# Substitutions in a minibinder against the propanediol dehydratase medium subunit

The binder covers a surface made mostly of loops, edged by part of a helix and a strand, on the medium subunit of propanediol dehydratase from Veillonella. The patch mixes aromatic and aliphatic side chains with polar ones and exposed backbone. The target sequence may represent just one domain of the protein.

Target sequence: MEVIIAPKPTIMIYHHPNVSVETIQDLLFGIEEEGIPYSLEARAASDDILLMADEASHASALSVGVGCSADTLVLSYKNLPPHQFIYRLRNYKQAKQTMRALGANAARLVKGNPFKTDPGLEVAF

Starting design, a 63-residue minibinder: QRPNLRKLFEMIDEWAKDNGIDDDEFDDIIEKLLNALPGYKDDPELKAEADELFKEYKKRRKQ

In silico complex, binder last:
């Protein structure tokens, strides 16, 4: 029986319900500029943004997830330990250019291309 | 800022032990992340460090 609609091969973005597309549009532009598709999904608000990003990475057919709270973005990869991140950006509303770099880096992780550097991105390693 | 390659290897080694990842998959994951590090491809000192870490973790996997 083949009734399954396969998941889209996209970067998955899990976000708090109160975060609008307009608020994170620079994140999305960063991903789009690199030519990788993404999916957005509202999830119940949680203070554990690292877990949200990790869950998004596991839901992503491309193994790349972004967690998005009201003030923090986290880039994660399925093959990292739980609660690990690659990049984190706090207070992203005040850092549109850095938010765009984070989006580009999510796509670059999919492609295996070198990350953009940005002084606003907190780096895990 | 210089990336912490040992931290990267340790994190993936820890994850690999928990998930039963074989040697080839471990190496593939590490190479993917190394190639995403800014400047890694053009830094012979970082590449030499990574080579030593690959040898070190290969020994750990052999028992």
């Amino acid at each position: 029986m083949e009734v399954i609609i396969a998941p889209k091969p996209t970067i998955m973005i899990y976000h708090h319900p109160n975060v609008s597309v307009e608020t994170i549009q620079d994140l999305l532009f960063g991903i789009e500029e690199e030519g990788i598709p993404y999916s957005l999904e509202a999830r119940a608000a949680s203070d554990d943004i690292l877990l949200m990003a990790d869950e998004a990475s596991h839901a992503s057919a491309l193994s790349v997830g972004v967690g998005c709270s009201a003030d923090t973005l986290v880039l994660s990869y399925k093959n990292l330990p739980p609660h690990q991140f690659i990049y984190r950006l706090r207070n992203y509303k005040q850092a549109k250019q850095t938010m765009r770099a984070l989006g580009a880096n999510a796509a670059r992780l999919v492609k295996g291309n070198p990350f953009k550097t940005d002084p606003g991105l907190e780096v895990a390693f | 800022q210089r990336p912490n390659l040992r931290k990267l290897f340790e994190m993936i080694d820890e994850w690999a032990k928990d998930n039963g990842i074989d040697d080839d998959e471990f190496d593939d994951i590490i190479e993917k992340l190394l190639n995403a590090l800014p400047g890694y491809k053009d830094d012979p000192e970082l590449k030499a460090e990574a080579d030593e870490l690959f040898k070190e973790y290969k020994k750990r996997r052999k028992q």

All structures and binding effects here are computed rather than measured, so they may be mistaken.

At the start, the binder's first helix lies along the target's Asn79, Leu80, Pro81 and Gln84 and reaches the chain end at Ala124 and Phe125. The second helix and the loop after it meet the target's Tyr77, Asn79, Leu109, Phe115, Thr117 and Phe125. Each variant is made from the best design so far and compared with it. Substitutions always refer to the binder.

## 1. Pro38Phe

Pro38Phe ranks worse than the starting design and is dropped. The proline, in the loop after the second helix, rests against the target's Phe115 and Thr117. The variant cannot be placed reliably on the target, so its contacts are unknown. Proline's compact ring and restricted backbone may suit this turn better than a large aromatic group does.

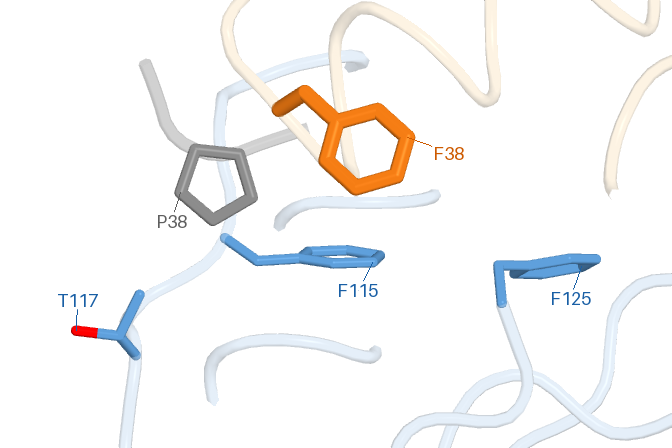
Pro38Phe beside the target's Phe115, Thr117 and Phe125, with the old side chain in gray, the new one in orange and target residues in blue. Only one of the repeated predictions is pictured each time, with dashes for its possible hydrogen bonds; some don't hold up in repeat predictions, and the text doesn't count them.

## 2. Pro3Met

Pro3Met brings a large predicted loss, and the starting design stays. Pro3, in the binder's opening loop, only grazes the target's Phe125, yet the variant has no dependable binding position. So faint a contact does not explain the result, though proline may help shape the approach to the first helix.

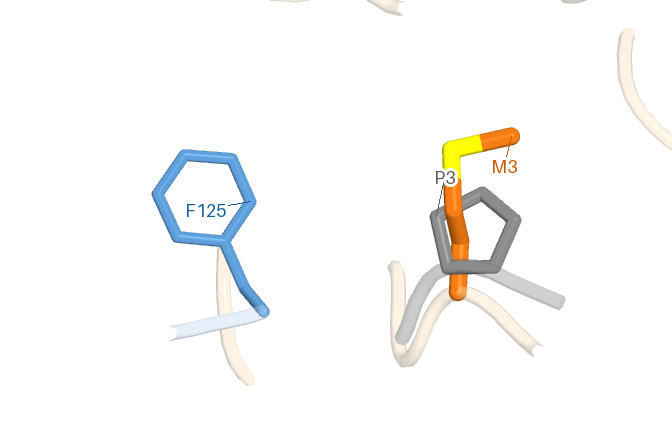
Pro3Met near the target's Phe125, with the variant laid onto the earlier design's pose.

## 3. Ala36Met

Ala36Met is predicted to bind better and becomes the best design so far. In the second helix, Ala36 touches the target's Phe115 and forms a backbone-to-backbone hydrogen bond with it. Methionine keeps both interactions and also reaches the target's Leu109, Gly112 and Asn113. Its long, flexible, nonpolar side chain probably fills space that alanine leaves empty.

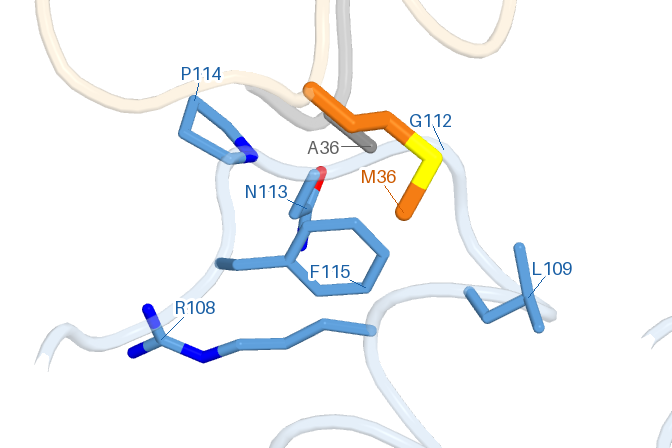
Ala36Met among the target's Arg108, Leu109, Gly112, Asn113, Pro114 and Phe115.

## 4. Met11Gly

With Met11Gly the design ranks worse, so methionine stays. From the first helix, Met11 lies against the target's Leu80, Gln84 and Phe125, whereas glycine only brushes Pro81 and Gln84. The binder's Ile12 picks up contact with Leu80, apparently too little to compensate. Removing the side chain likely leaves a gap, and glycine also tends to destabilize helices.

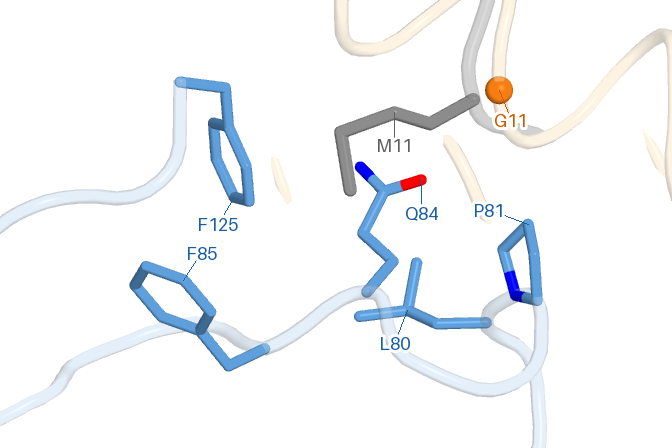
Met11Gly with the target's Leu80, Pro81, Gln84, Phe85 and Phe125.

## 5. Asp13Glu + Lys32Phe

Asp13Glu + Lys32Phe gives a predicted gain, and both substitutions are carried forward. Position 13, in the first helix, has no lasting contact with the target as either residue. In the second helix, Lys32 lies against the target's Tyr77 and hydrogen bonds to the backbone of Leu109. Phenylalanine gives up that bond but sits against Tyr77, Leu109 and Gly112, while the binder's Met36 gains contact with the target's Arg108. The contacts point toward position 32, although this pair alone cannot assign the credit.

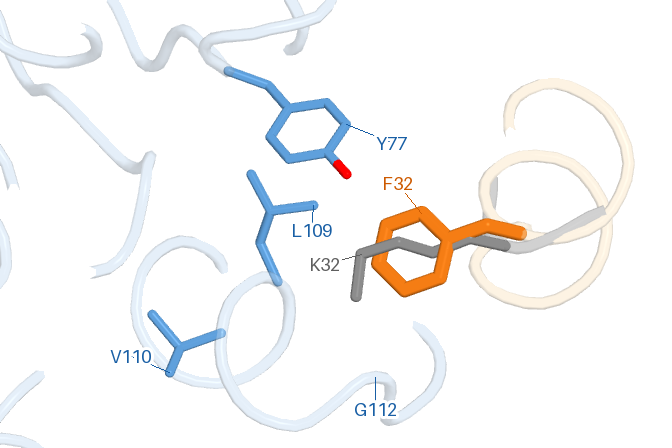
Lys32Phe beside the target's Tyr77, Leu109, Val110 and Gly112.

## 6. Phe32Leu

Phe32Leu is predicted to bind far worse and is discarded. Leucine loses the target's Leu109 and only skims Tyr77 and Gly112. The binder's Met36 also loses the target's Arg108, although Lys7 gains contact with the target's Phe125. Being hydrophobic is apparently not enough here: leucine seems to lack the reach and flat face of the ring.

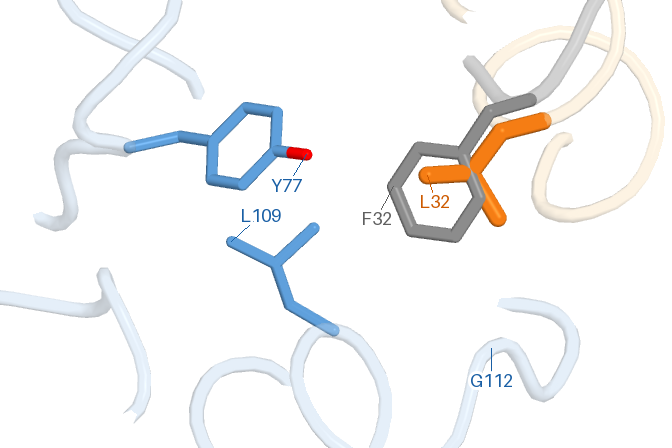
Phe32Leu with the target's Tyr77, Leu109 and Gly112.

## 7. Leu8Ile + Asn35Val

A large predicted loss follows Leu8Ile + Asn35Val, and neither is kept. Leu8, in the first helix, rests against the target's Phe125, while Asn35, in the second, just grazes Pro114. No trustworthy arrangement of the complex emerges for the variant. Both new residues branch at the beta carbon, which helices tolerate less well, but either or both could be responsible.

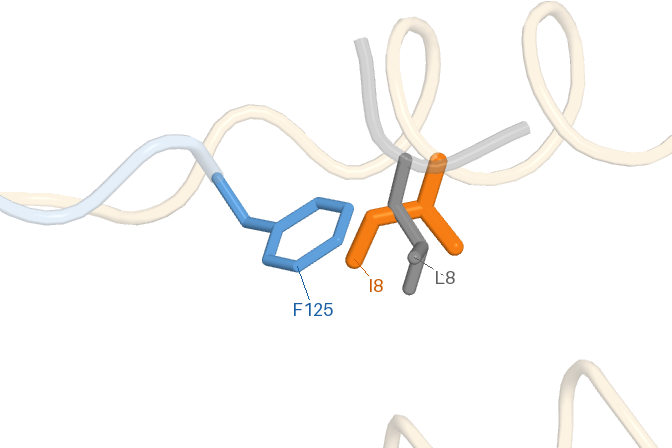
Leu8Ile next to the target's Phe125.

## 8. Glu14Leu + Ile29Leu

Glu14Leu + Ile29Leu ranks about the same, leaving the best design so far unchanged. Glu14, in the first helix, touches the target's Pro81, and leucine there finds no consistent partner. At position 29 in the second helix, leucine meets the target's Asn79 just as isoleucine does. Both changes appear tolerated, though opposing effects could cancel.

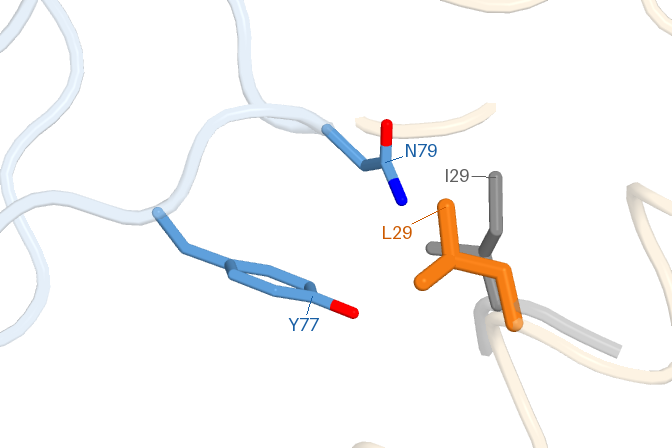
Ile29Leu near the target's Tyr77 and Asn79.

## 9. Lys7Arg

Lys7Arg makes little difference to predicted binding and is not adopted. Lys7, in the first helix, touches the target's Ala124 and hydrogen bonds to its backbone. Arginine bonds to the target's Gln84 instead. One polar interaction seems to replace another of similar value, with the positive charge preserved.

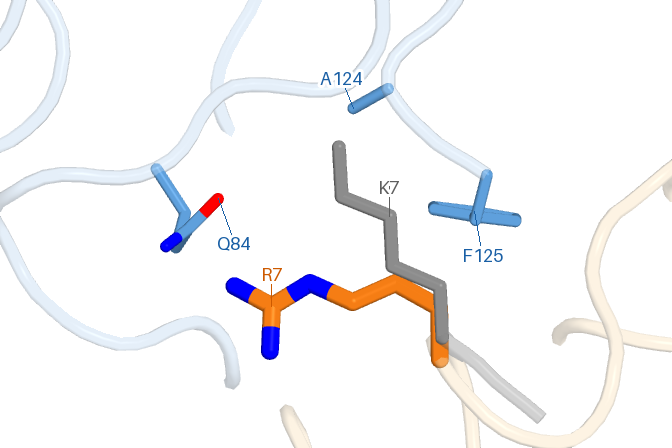
Lys7Arg among the target's Gln84, Ala124 and Phe125.

## 10. Glu14Gln

The ranking hardly moves with Glu14Gln, so glutamate remains. Glutamine removes the negative charge and, like leucine before it, fails to hold the contact with the target's Pro81. This suggests that neither the charge nor that contact contributes much in this design.

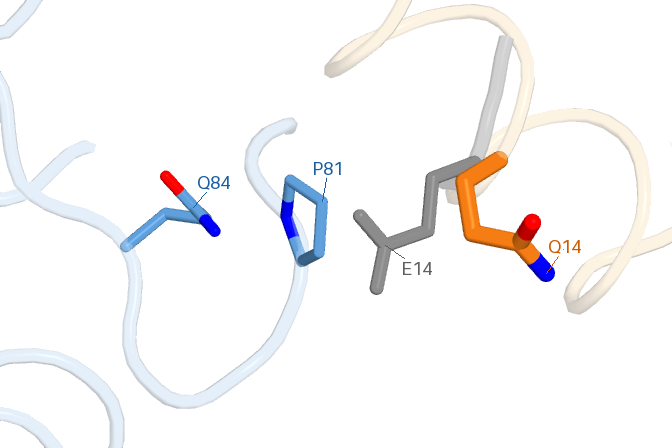
Glu14Gln near the target's Pro81 and Gln84.

## 11. Phe32Lys

Phe32Lys ranks worse, and phenylalanine stays. The restored lysine touches the target's Tyr77 and recovers its hydrogen bond to the Leu109 backbone. However, the ring's packing against Leu109 and Gly112 disappears, as does the contact between the binder's Met36 and the target's Arg108.

Because Glu13 is still present, this reversal isolates position 32 and supports crediting phenylalanine for the gain in variant 5. Broad aromatic packing appears to be worth more here than the hydrogen bond.

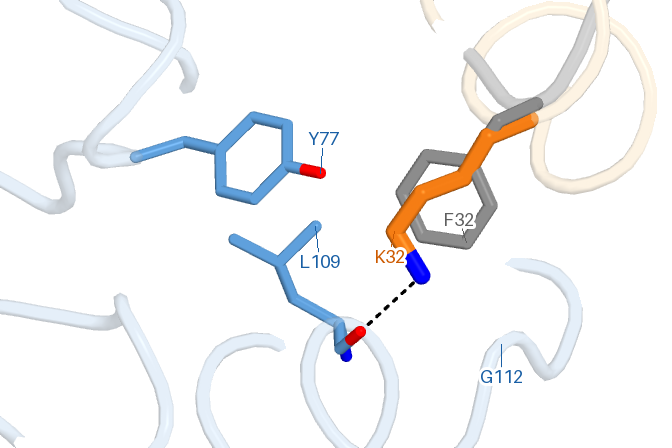
Phe32Lys beside the target's Tyr77, Leu109 and Gly112.

## 12. Met36Tyr

Met36Tyr is predicted to bind much worse and is set aside. Methionine nestles among the target's Arg108, Leu109, Gly112, Asn113 and Phe115, but with tyrosine the binder's placement becomes uncertain. A rigid ring tipped with a hydroxyl may be unable to fit a space that a flexible chain can follow.

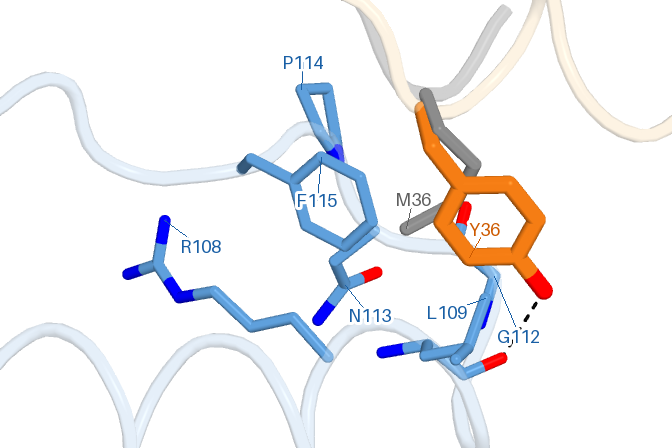
Met36Tyr among the target's Arg108, Leu109, Gly112, Asn113, Pro114 and Phe115.

## 13. Asn4Phe + Ile29Val

Asn4Phe + Ile29Val ranks far worse, and both are dropped. Asn4, in the opening loop, lightly touches the target's Phe125, and Ile29 lies against Asn79. The variant yields no reliable complex to inspect. Phenylalanine could disturb the start of the first helix, or the shorter valine could loosen packing, but the two effects cannot be separated.

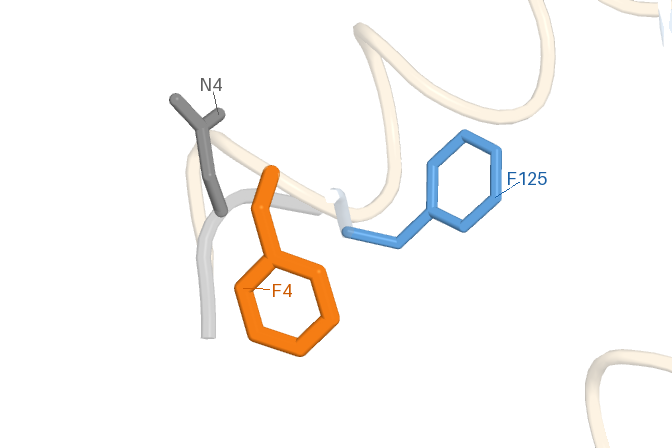
Asn4Phe near the target's Phe125.

## 14. Phe32Thr + Pro38Glu

For Phe32Thr + Pro38Glu the predicted loss is large, so neither goes forward. The pair replaces the ring against the target's Tyr77, Leu109 and Gly112 with a small polar group, and the proline against Phe115 and Thr117 with a charged one. Where the variant would sit is unclear. Both positions have already proved sensitive in the predictions, so the loss cannot be pinned on just one.

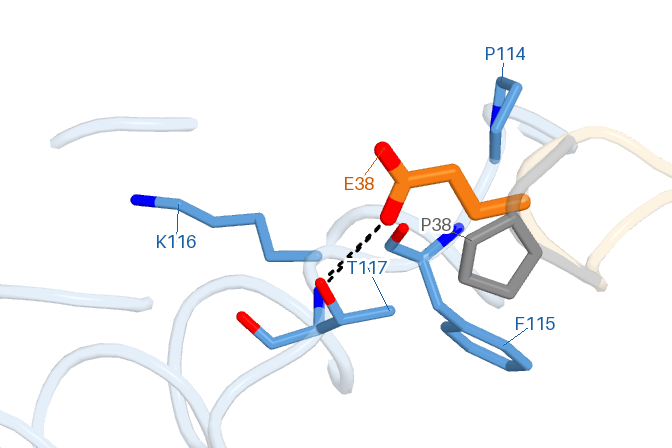
Pro38Glu with the target's Pro114, Phe115, Lys116 and Thr117.

## 15. Trp15His

Trp15His ranks far better and becomes the best design so far. Trp15, in the first helix, lies against the target's Asn79, Leu80 and Pro81. Histidine keeps these contacts and adds a hydrogen bond to Asn79. The smaller, more polar ring may fit this partly polar loop more comfortably than the bulky indole does.

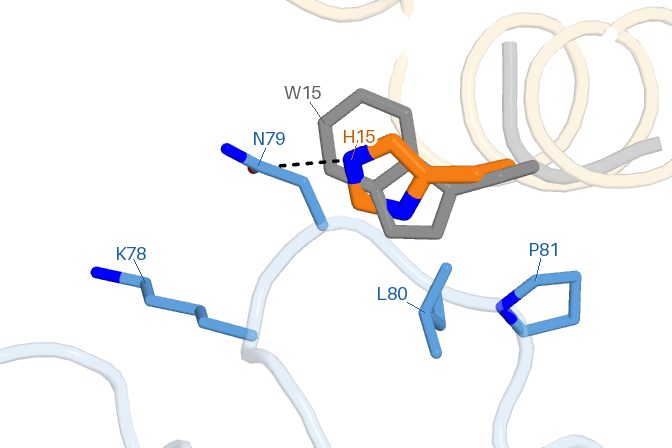
Trp15His against the target's Lys78, Asn79, Leu80 and Pro81.

## 16. Asn35Tyr

Asn35Tyr leaves predicted binding about level and is not carried forward. Tyrosine, like asparagine, makes only glancing contact with the target's Pro114. This position in the second helix seems to have room for a large side chain but little for it to engage.

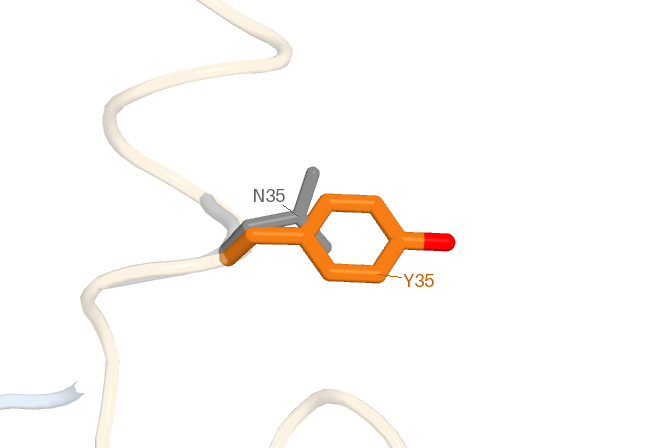
Asn35Tyr, with no target residue close enough to be drawn.

## 17. Ile12Val

Ile12Val brings no clear predicted gain or loss, and isoleucine stays. Ile12, in the first helix, brushes the target's Asn79 and Leu80, while valine brushes only Leu80. The hydrogen bond from the binder's His15 to Asn79 also disappears. Since the ranking holds without it, that bond alone probably does not explain the gain from histidine, and ring size or fit may matter more.

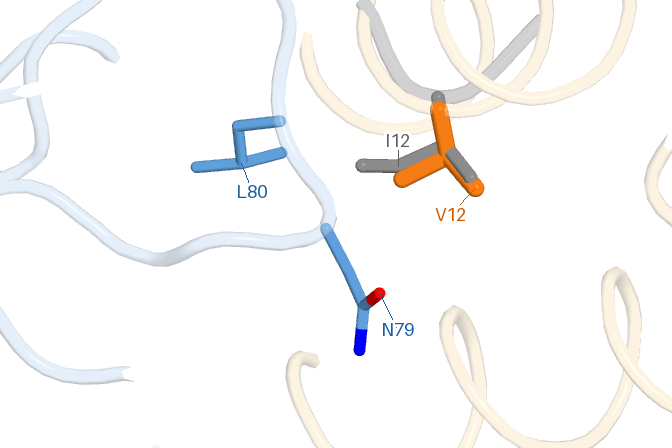
Ile12Val near the target's Asn79 and Leu80.

## 18. Gln1Arg

With Gln1Arg the design ranks much as before, so glutamine is retained. Gln1 has no persistent contact with the target, whereas arginine hydrogen bonds to the backbone of the target's Phe125. A bond between two chain ends, probably mobile and exposed to water, may add little.

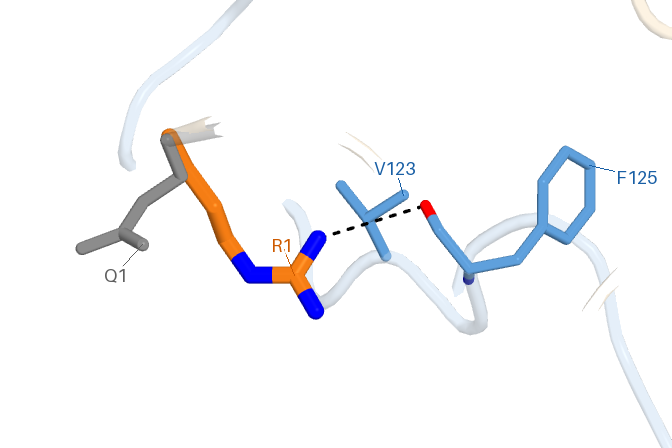
Gln1Arg near the target's Val123 and Phe125.

## 19. Met36Phe

Met36Phe is predicted to bind far worse, and methionine stays. Phenylalanine touches the same target residues, Arg108, Leu109, Gly112, Asn113 and Phe115, and keeps the backbone hydrogen bond to Phe115. The only contact lost is between the binder's Phe32 and the target's Gly112, which hardly explains so large a drop. Together with the tyrosine result, this suggests that a rigid ring crowds the site.

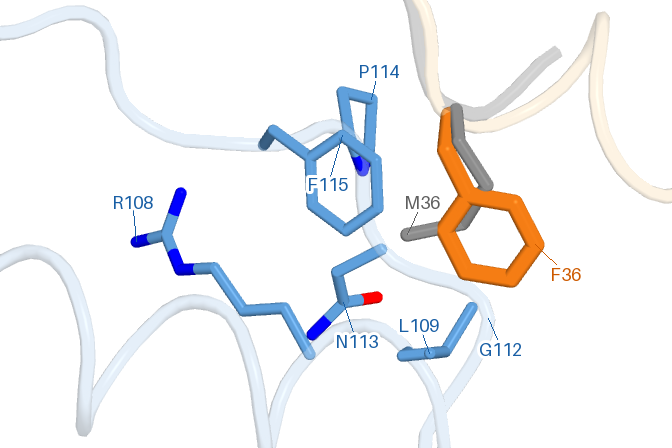
Met36Phe among the target's Arg108, Leu109, Gly112, Asn113, Pro114 and Phe115.

## The resulting design

The overall best design is variant 15, which carries Asp13Glu + Trp15His + Lys32Phe + Ala36Met. It ranks far better than the starting design, and its interface is predicted with confidence.

Final sequence: QRPNLRKLFEMIEEHAKDNGIDDDEFDDIIEFLLNMLPGYKDDPELKAEADELFKEYKKRRKQ

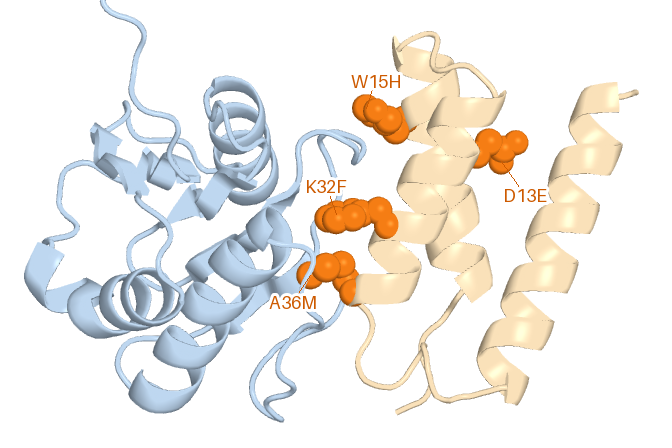
The whole final complex, with the target in pale blue, the binder in pale orange and the side chains that differ from the start as orange spheres.

## What this target wants from a binder

On the binder's second helix, the predictions favor phenylalanine at position 32, spanning the target's Tyr77, Leu109 and Gly112. Beside it they favor flexible methionine at 36, reaching between the target's Arg108, Leu109 and the Gly112 to Phe115 loop while its backbone bonds to Phe115. Alanine appears too small at 36, and aromatic rings too bulky or stiff.

On the first helix, they favor histidine over tryptophan at 15, against the target's Asn79 to Pro81, and a substantial side chain such as methionine at 11, bridging Leu80, Gln84 and Phe125. The binder's Leu8 and Leu37 also meet the target's Phe125, Leu33 meets Tyr77 and Ile29 meets Asn79, though none is tested alone.

Binder positions 1, 7, 12, 14 and 35 tolerate the single substitutions tried without a predicted benefit, and an extra hydrogen bond at the rim is no guarantee of one. The predictions argue against replacing Pro3 or Pro38, stripping the side chain from 11, putting leucine or lysine at 32, and placing an aromatic ring at 36.